User: The target is a methyltransferase-related protein from Pseudomonadota.

Target sequence: MNVYPSVSSCRVCERGIPRVFLRIDGKTYWRCLKCAATFLAPEFHPSPEEEQAHYRLHQNDPGDSRYRKFLSKLGDPLLSKLEGPSRGLDYGCGNGPALAAVFREAGHEVVLHDPFFADNPEALSQQYDFIICAEVVEHFHDPLRDFRRLDRLLKPRAWLGIMTCFQTDDDRFADWHYRKDPTHVVFYREETLRVVAEQREWECEIPCKDVALMQKGDRR

Starting minibinder: MSKEKLLELLDELEKAAKEDKDKEKVDAAYSTIIQQLRHQSDDEDEVEEKGGDIGGALKIVKKYLKAYVEEKPEEVFDKARKKIK

All structures and outcomes here are computed predictions, with no lab measurement behind them.

What do the binder replacements S41->G and G55->A do?

Advisor: Together they are expected to help, and both enter the running best. Neither position contacts the target steadily, before or after. The pose shifts, adding a salt bridge from binder D43 to target K209. Glycine may loosen the loop and alanine may steady helix 4, but their effects cannot be separated.

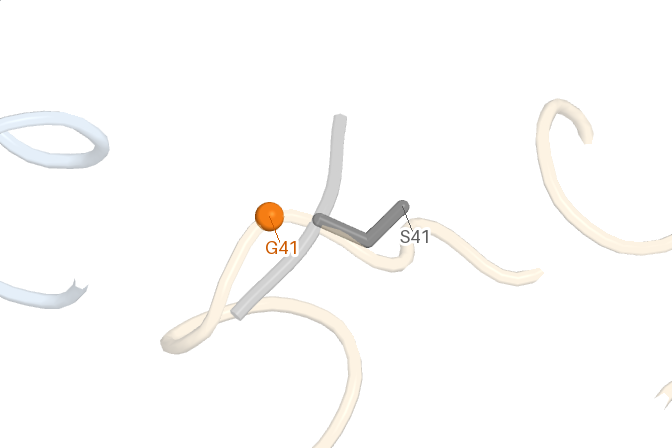
Binder S41->G, with no target residue near enough to draw; close-ups show old side chains gray, new ones orange and target residues blue. Here and below, any dashes link polar atoms that lie close in one sampled model; the text follows the consensus of the predictions, so the two can differ.

User: What about H39->M in helix 2?

Advisor: It is predicted to be neutral and is not kept. Methionine preserves the packing on target Y67 and F70, loses the hydrogen bond to N60 and reaches E135, perhaps an even trade.

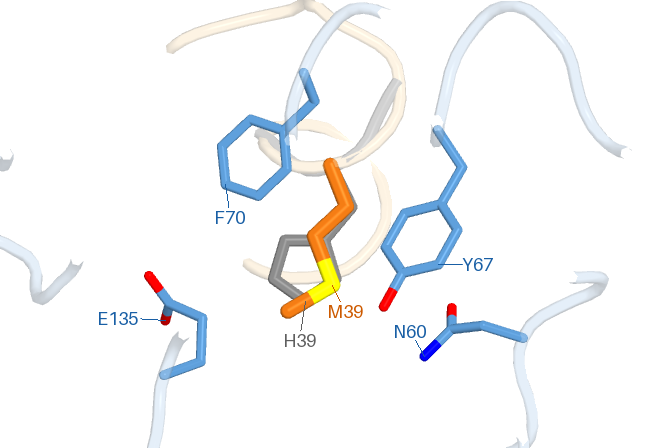
H39->M with target N60, Y67, F70 and E135.

User: And K23->R with L65->Y?

Advisor: The pair is expected to hurt. K23 in helix 2 forms a salt bridge with target D25, while arginine, despite its matching charge, finds no steady partner. Position 65 in helix 4 only grazes target K180 either way. Binder D27 also loses its salt bridge to K180. Lost charge pairs may be responsible, but neither replacement is tested alone.

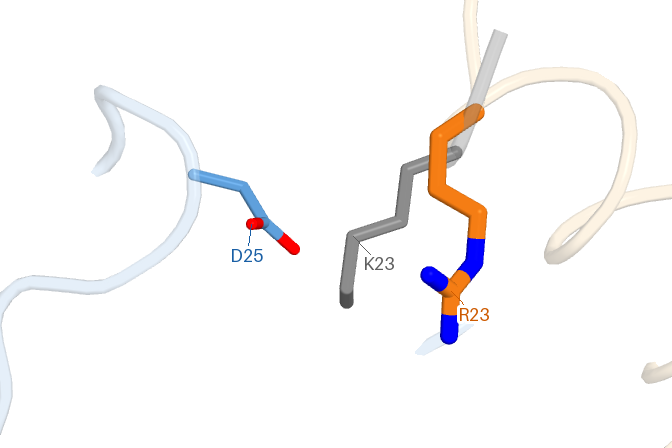
K23->R with target D25.

User: How does E24->M with Y30->D fare?

Advisor: The predicted effect is strongly negative. In helix 2 of the running best, E24 pairs with target K27 and Y30 rests against target H177. The variant gives up that charge and that ring, and the model cannot place it reliably on the target. Either replacement could be the cause.

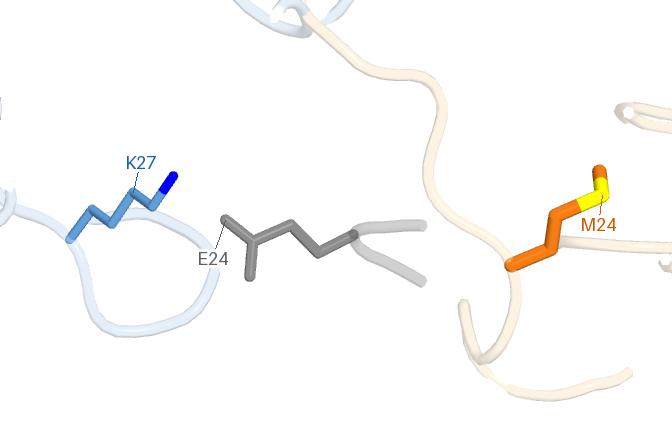
E24->M with target K27, the variant overlaid on the earlier pose.

User: What happens with D45->Q in helix 3?

Advisor: It is predicted to boost binding and joins the running best. Aspartate forms salt bridges with target R172 and K209, whereas glutamine hydrogen-bonds to T168 and lies against R172. Binder E44 also gains packing on target H177. A longer, uncharged side chain may fit better here, with the acidic target D169 nearby.

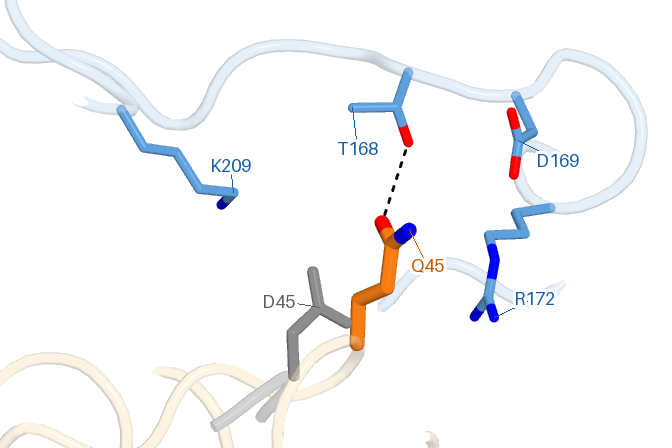
D45->Q with target T168, D169, R172 and K209.

User: Suppose S31->A is combined with Q45->D?

Advisor: That variant is predicted to be deleterious. S31 in helix 2 hydrogen-bonds to the target's H177 backbone and to D181. Alanine still nestles against H177, K180 and D181 but has no hydroxyl for those bonds. Position 45 regains its salt bridges, yet aspartate is already the less favored choice there, so alanine's share is unclear.

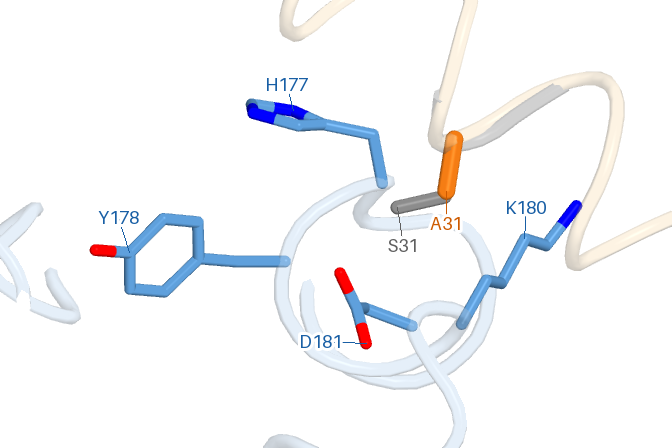
S31->A with target H177, Y178, K180 and D181.

User: What does I34->M do?

Advisor: This replacement is predicted to be beneficial and is carried forward. Both side chains pack against target H177 from helix 2, and binder K66 loses a salt bridge to target D175, so the contacts show no obvious gain. Flexible, unbranched methionine may simply fit the ring better.

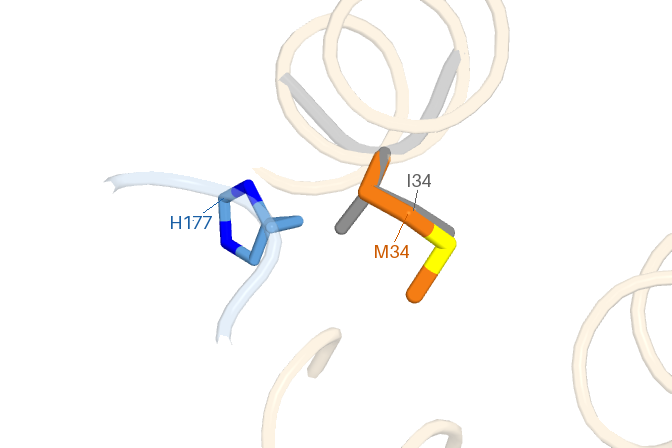
I34->M with target H177.

User: And E44->P?

Advisor: It is expected to hurt. Proline touches target H177 just as glutamate does, leaving the contacts uninformative. Its rigid backbone might disturb helix 3, or the lost charge might matter.

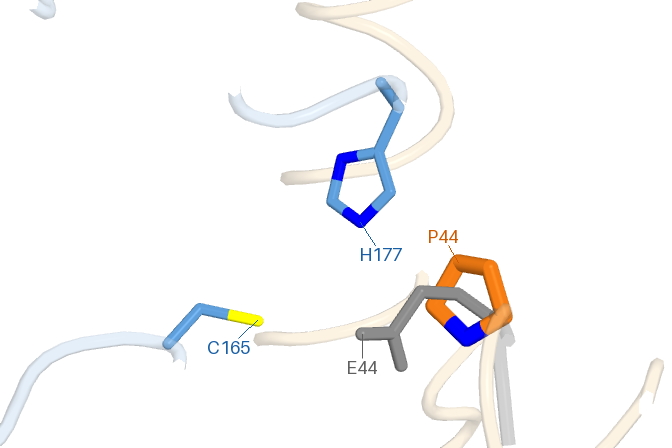
E44->P with target C165 and H177.

User: How about E48->D, also in helix 3?

Advisor: It is predicted to diminish binding sharply. Glutamate only brushes target R172, and the shorter aspartate has no steady contact. So small a change does not explain so large an effect, although aspartate's weaker preference for helices could contribute.

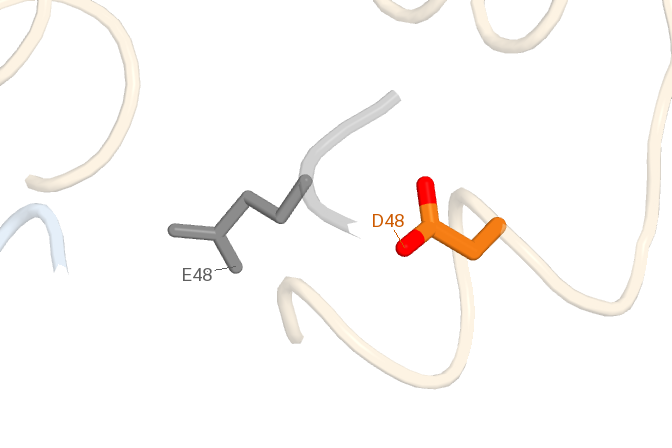
E48->D, with the old binder overlaid on the new pose and no target residue near enough to draw.

User: What is the effect of Y30->F?

Advisor: The predicted effect is negligible, so Y30 stays. Either ring lies against target H177, suggesting that the tyrosine hydroxyl adds little.

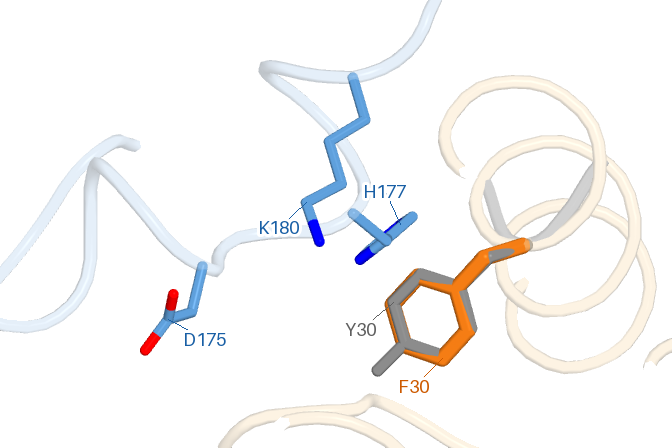
Y30->F with target D175, H177 and K180.

User: And I54->V in helix 4?

Advisor: This is predicted to be neutral, and I54 remains. Neither residue holds a contact with the target, and the binder appears to tolerate the slightly smaller hydrophobic side chain.

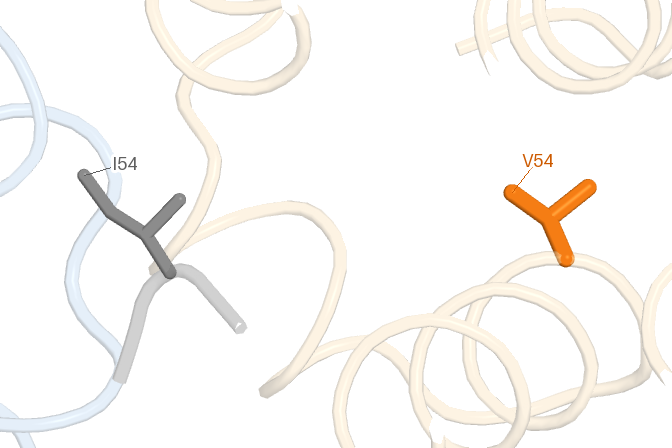
I54->V, with the old binder overlaid on the new pose and no target residue near enough to draw.

User: What about S31->T?

Advisor: The predicted effect is negative. Threonine has a hydroxyl too, but it loses serine's hydrogen bonds and its packing on target K180, touching only D181. Binder A28 also parts from target P182, and binder Q35 loses its bond to D181. The extra methyl group probably crowds a tight site.

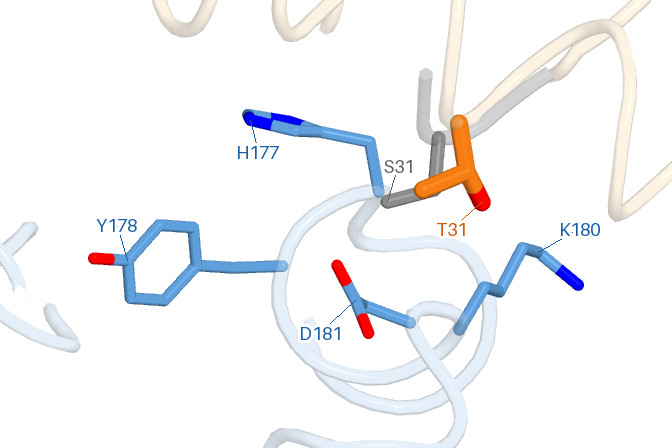
S31->T with target H177, Y178, K180 and D181.

User: And S31->D?

Advisor: It is expected to hurt badly. No reliable binding pose emerges to compare with serine's hydrogen-bonded one. A carboxylate would plausibly be repelled by target D181, and it cannot donate hydrogen bonds as serine does.

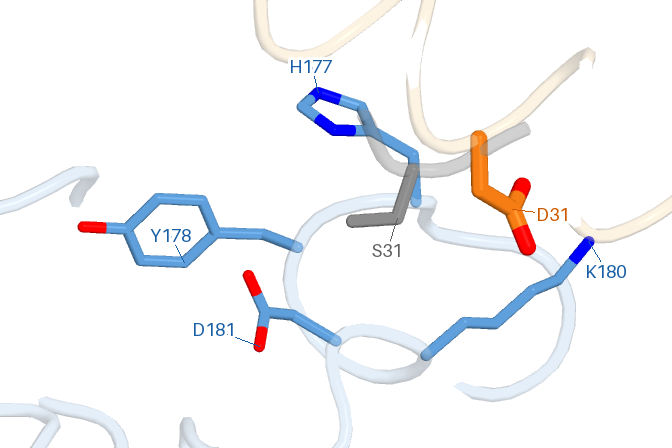
S31->D with target H177, Y178, K180 and D181.

User: How does E48->V do?

Advisor: Valine is predicted to be deleterious, though less so than aspartate. It too loses glutamate's faint contact with target R172. Both replacements are shorter and less suited to a helix, which may matter more than charge, but the contacts do not settle it.

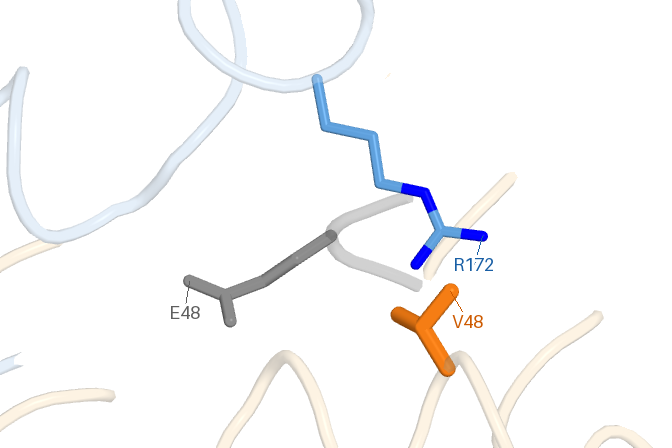
E48->V with target R172, the old binder overlaid on the new pose.

User: What does H39->F do?

Advisor: No real change is predicted, so H39 stays. Phenylalanine packs against target N60, Y67, F70 and E135 without histidine's hydrogen bond to N60. Binder Q35 meanwhile switches its bonding from target D181 to E135 and H177. As with methionine, bulk against the aromatic patch seems sufficient.

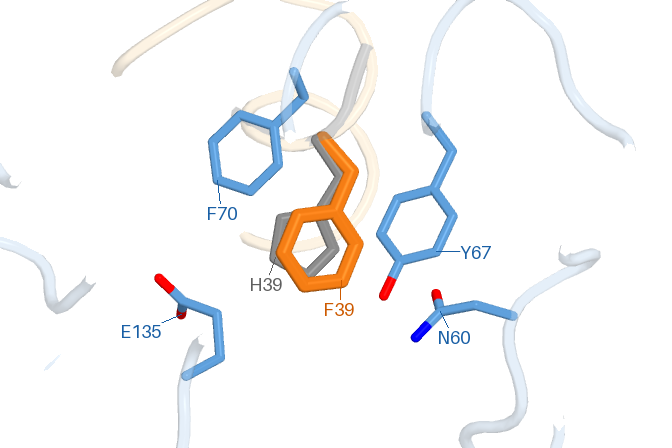
H39->F with target N60, Y67, F70 and E135.

User: And D27->Q in helix 2?

Advisor: It is predicted to be neutral and is not adopted. Aspartate forms a salt bridge with target K180 but sits near the like-charged D25. Glutamine still touches K180 and hydrogen-bonds to D25, so losing an attraction may offset relieving a repulsion.

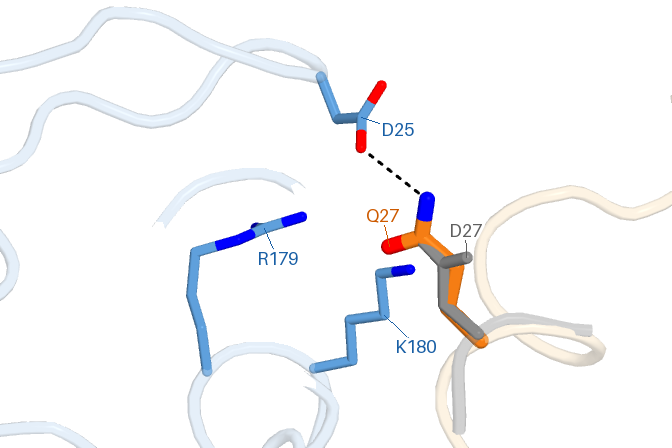
D27->Q with target D25, R179 and K180.

User: What happens with Q35->M?

Advisor: It is predicted to diminish binding. From helix 2, glutamine packs on target Y178 and hydrogen-bonds to D181. Methionine lies against H177, Y178 and H184 but cannot make that bond. The pose shifts, and binder A28 leaves target P182. This site seems to prefer a polar tip to extra hydrophobic contact.

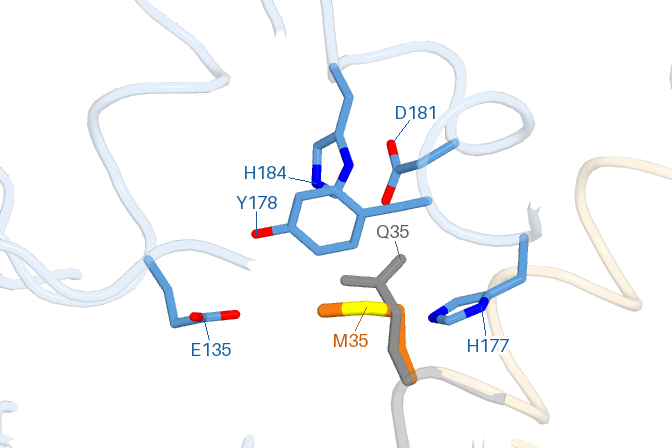
Q35->M with target E135, H177, Y178, D181 and H184.

User: Which design is best overall, and what does this target want?

Advisor: The best carries I34->M, S41->G, D45->Q and G55->A. It is predicted to bind far better than the start, with a confidently modelled interface.

Final sequence: MSKEKLLELLDELEKAAKEDKDKEKVDAAYSTIMQQLRHQGDDEQEVEEKGGDIAGALKIVKKYLKAYVEEKPEEVFDKARKKIK

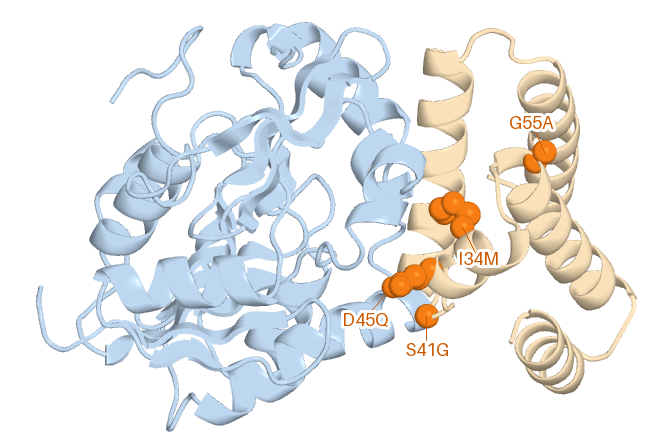
The final complex, target pale blue and binder pale orange, with changed side chains as orange spheres.

The predictions favor an interface carried by binder helix 2 against target H177 to P182. They prefer small, hydrogen-bonding serine at 31, glutamine at 35 beside target D181, and methionine at 34 against H177, where either tyrosine or phenylalanine serves at 30. Position 39 accepts histidine, methionine or phenylalanine against target Y67 and F70, and 27 accepts aspartate or glutamine. Binder K23 pairs with target D25, and binder R38 with target E135 and D210, though neither is varied alone.

In helix 3, the predictions favor glutamate at 44 and 48 and glutamine over aspartate at 45, although Q45 and E48 hold no steady target contact in the final model. They argue against threonine and especially aspartate at 31, methionine at 35, proline at 44, and valine and especially aspartate at 48, as well as the combinations K23->R with L65->Y and E24->M with Y30->D.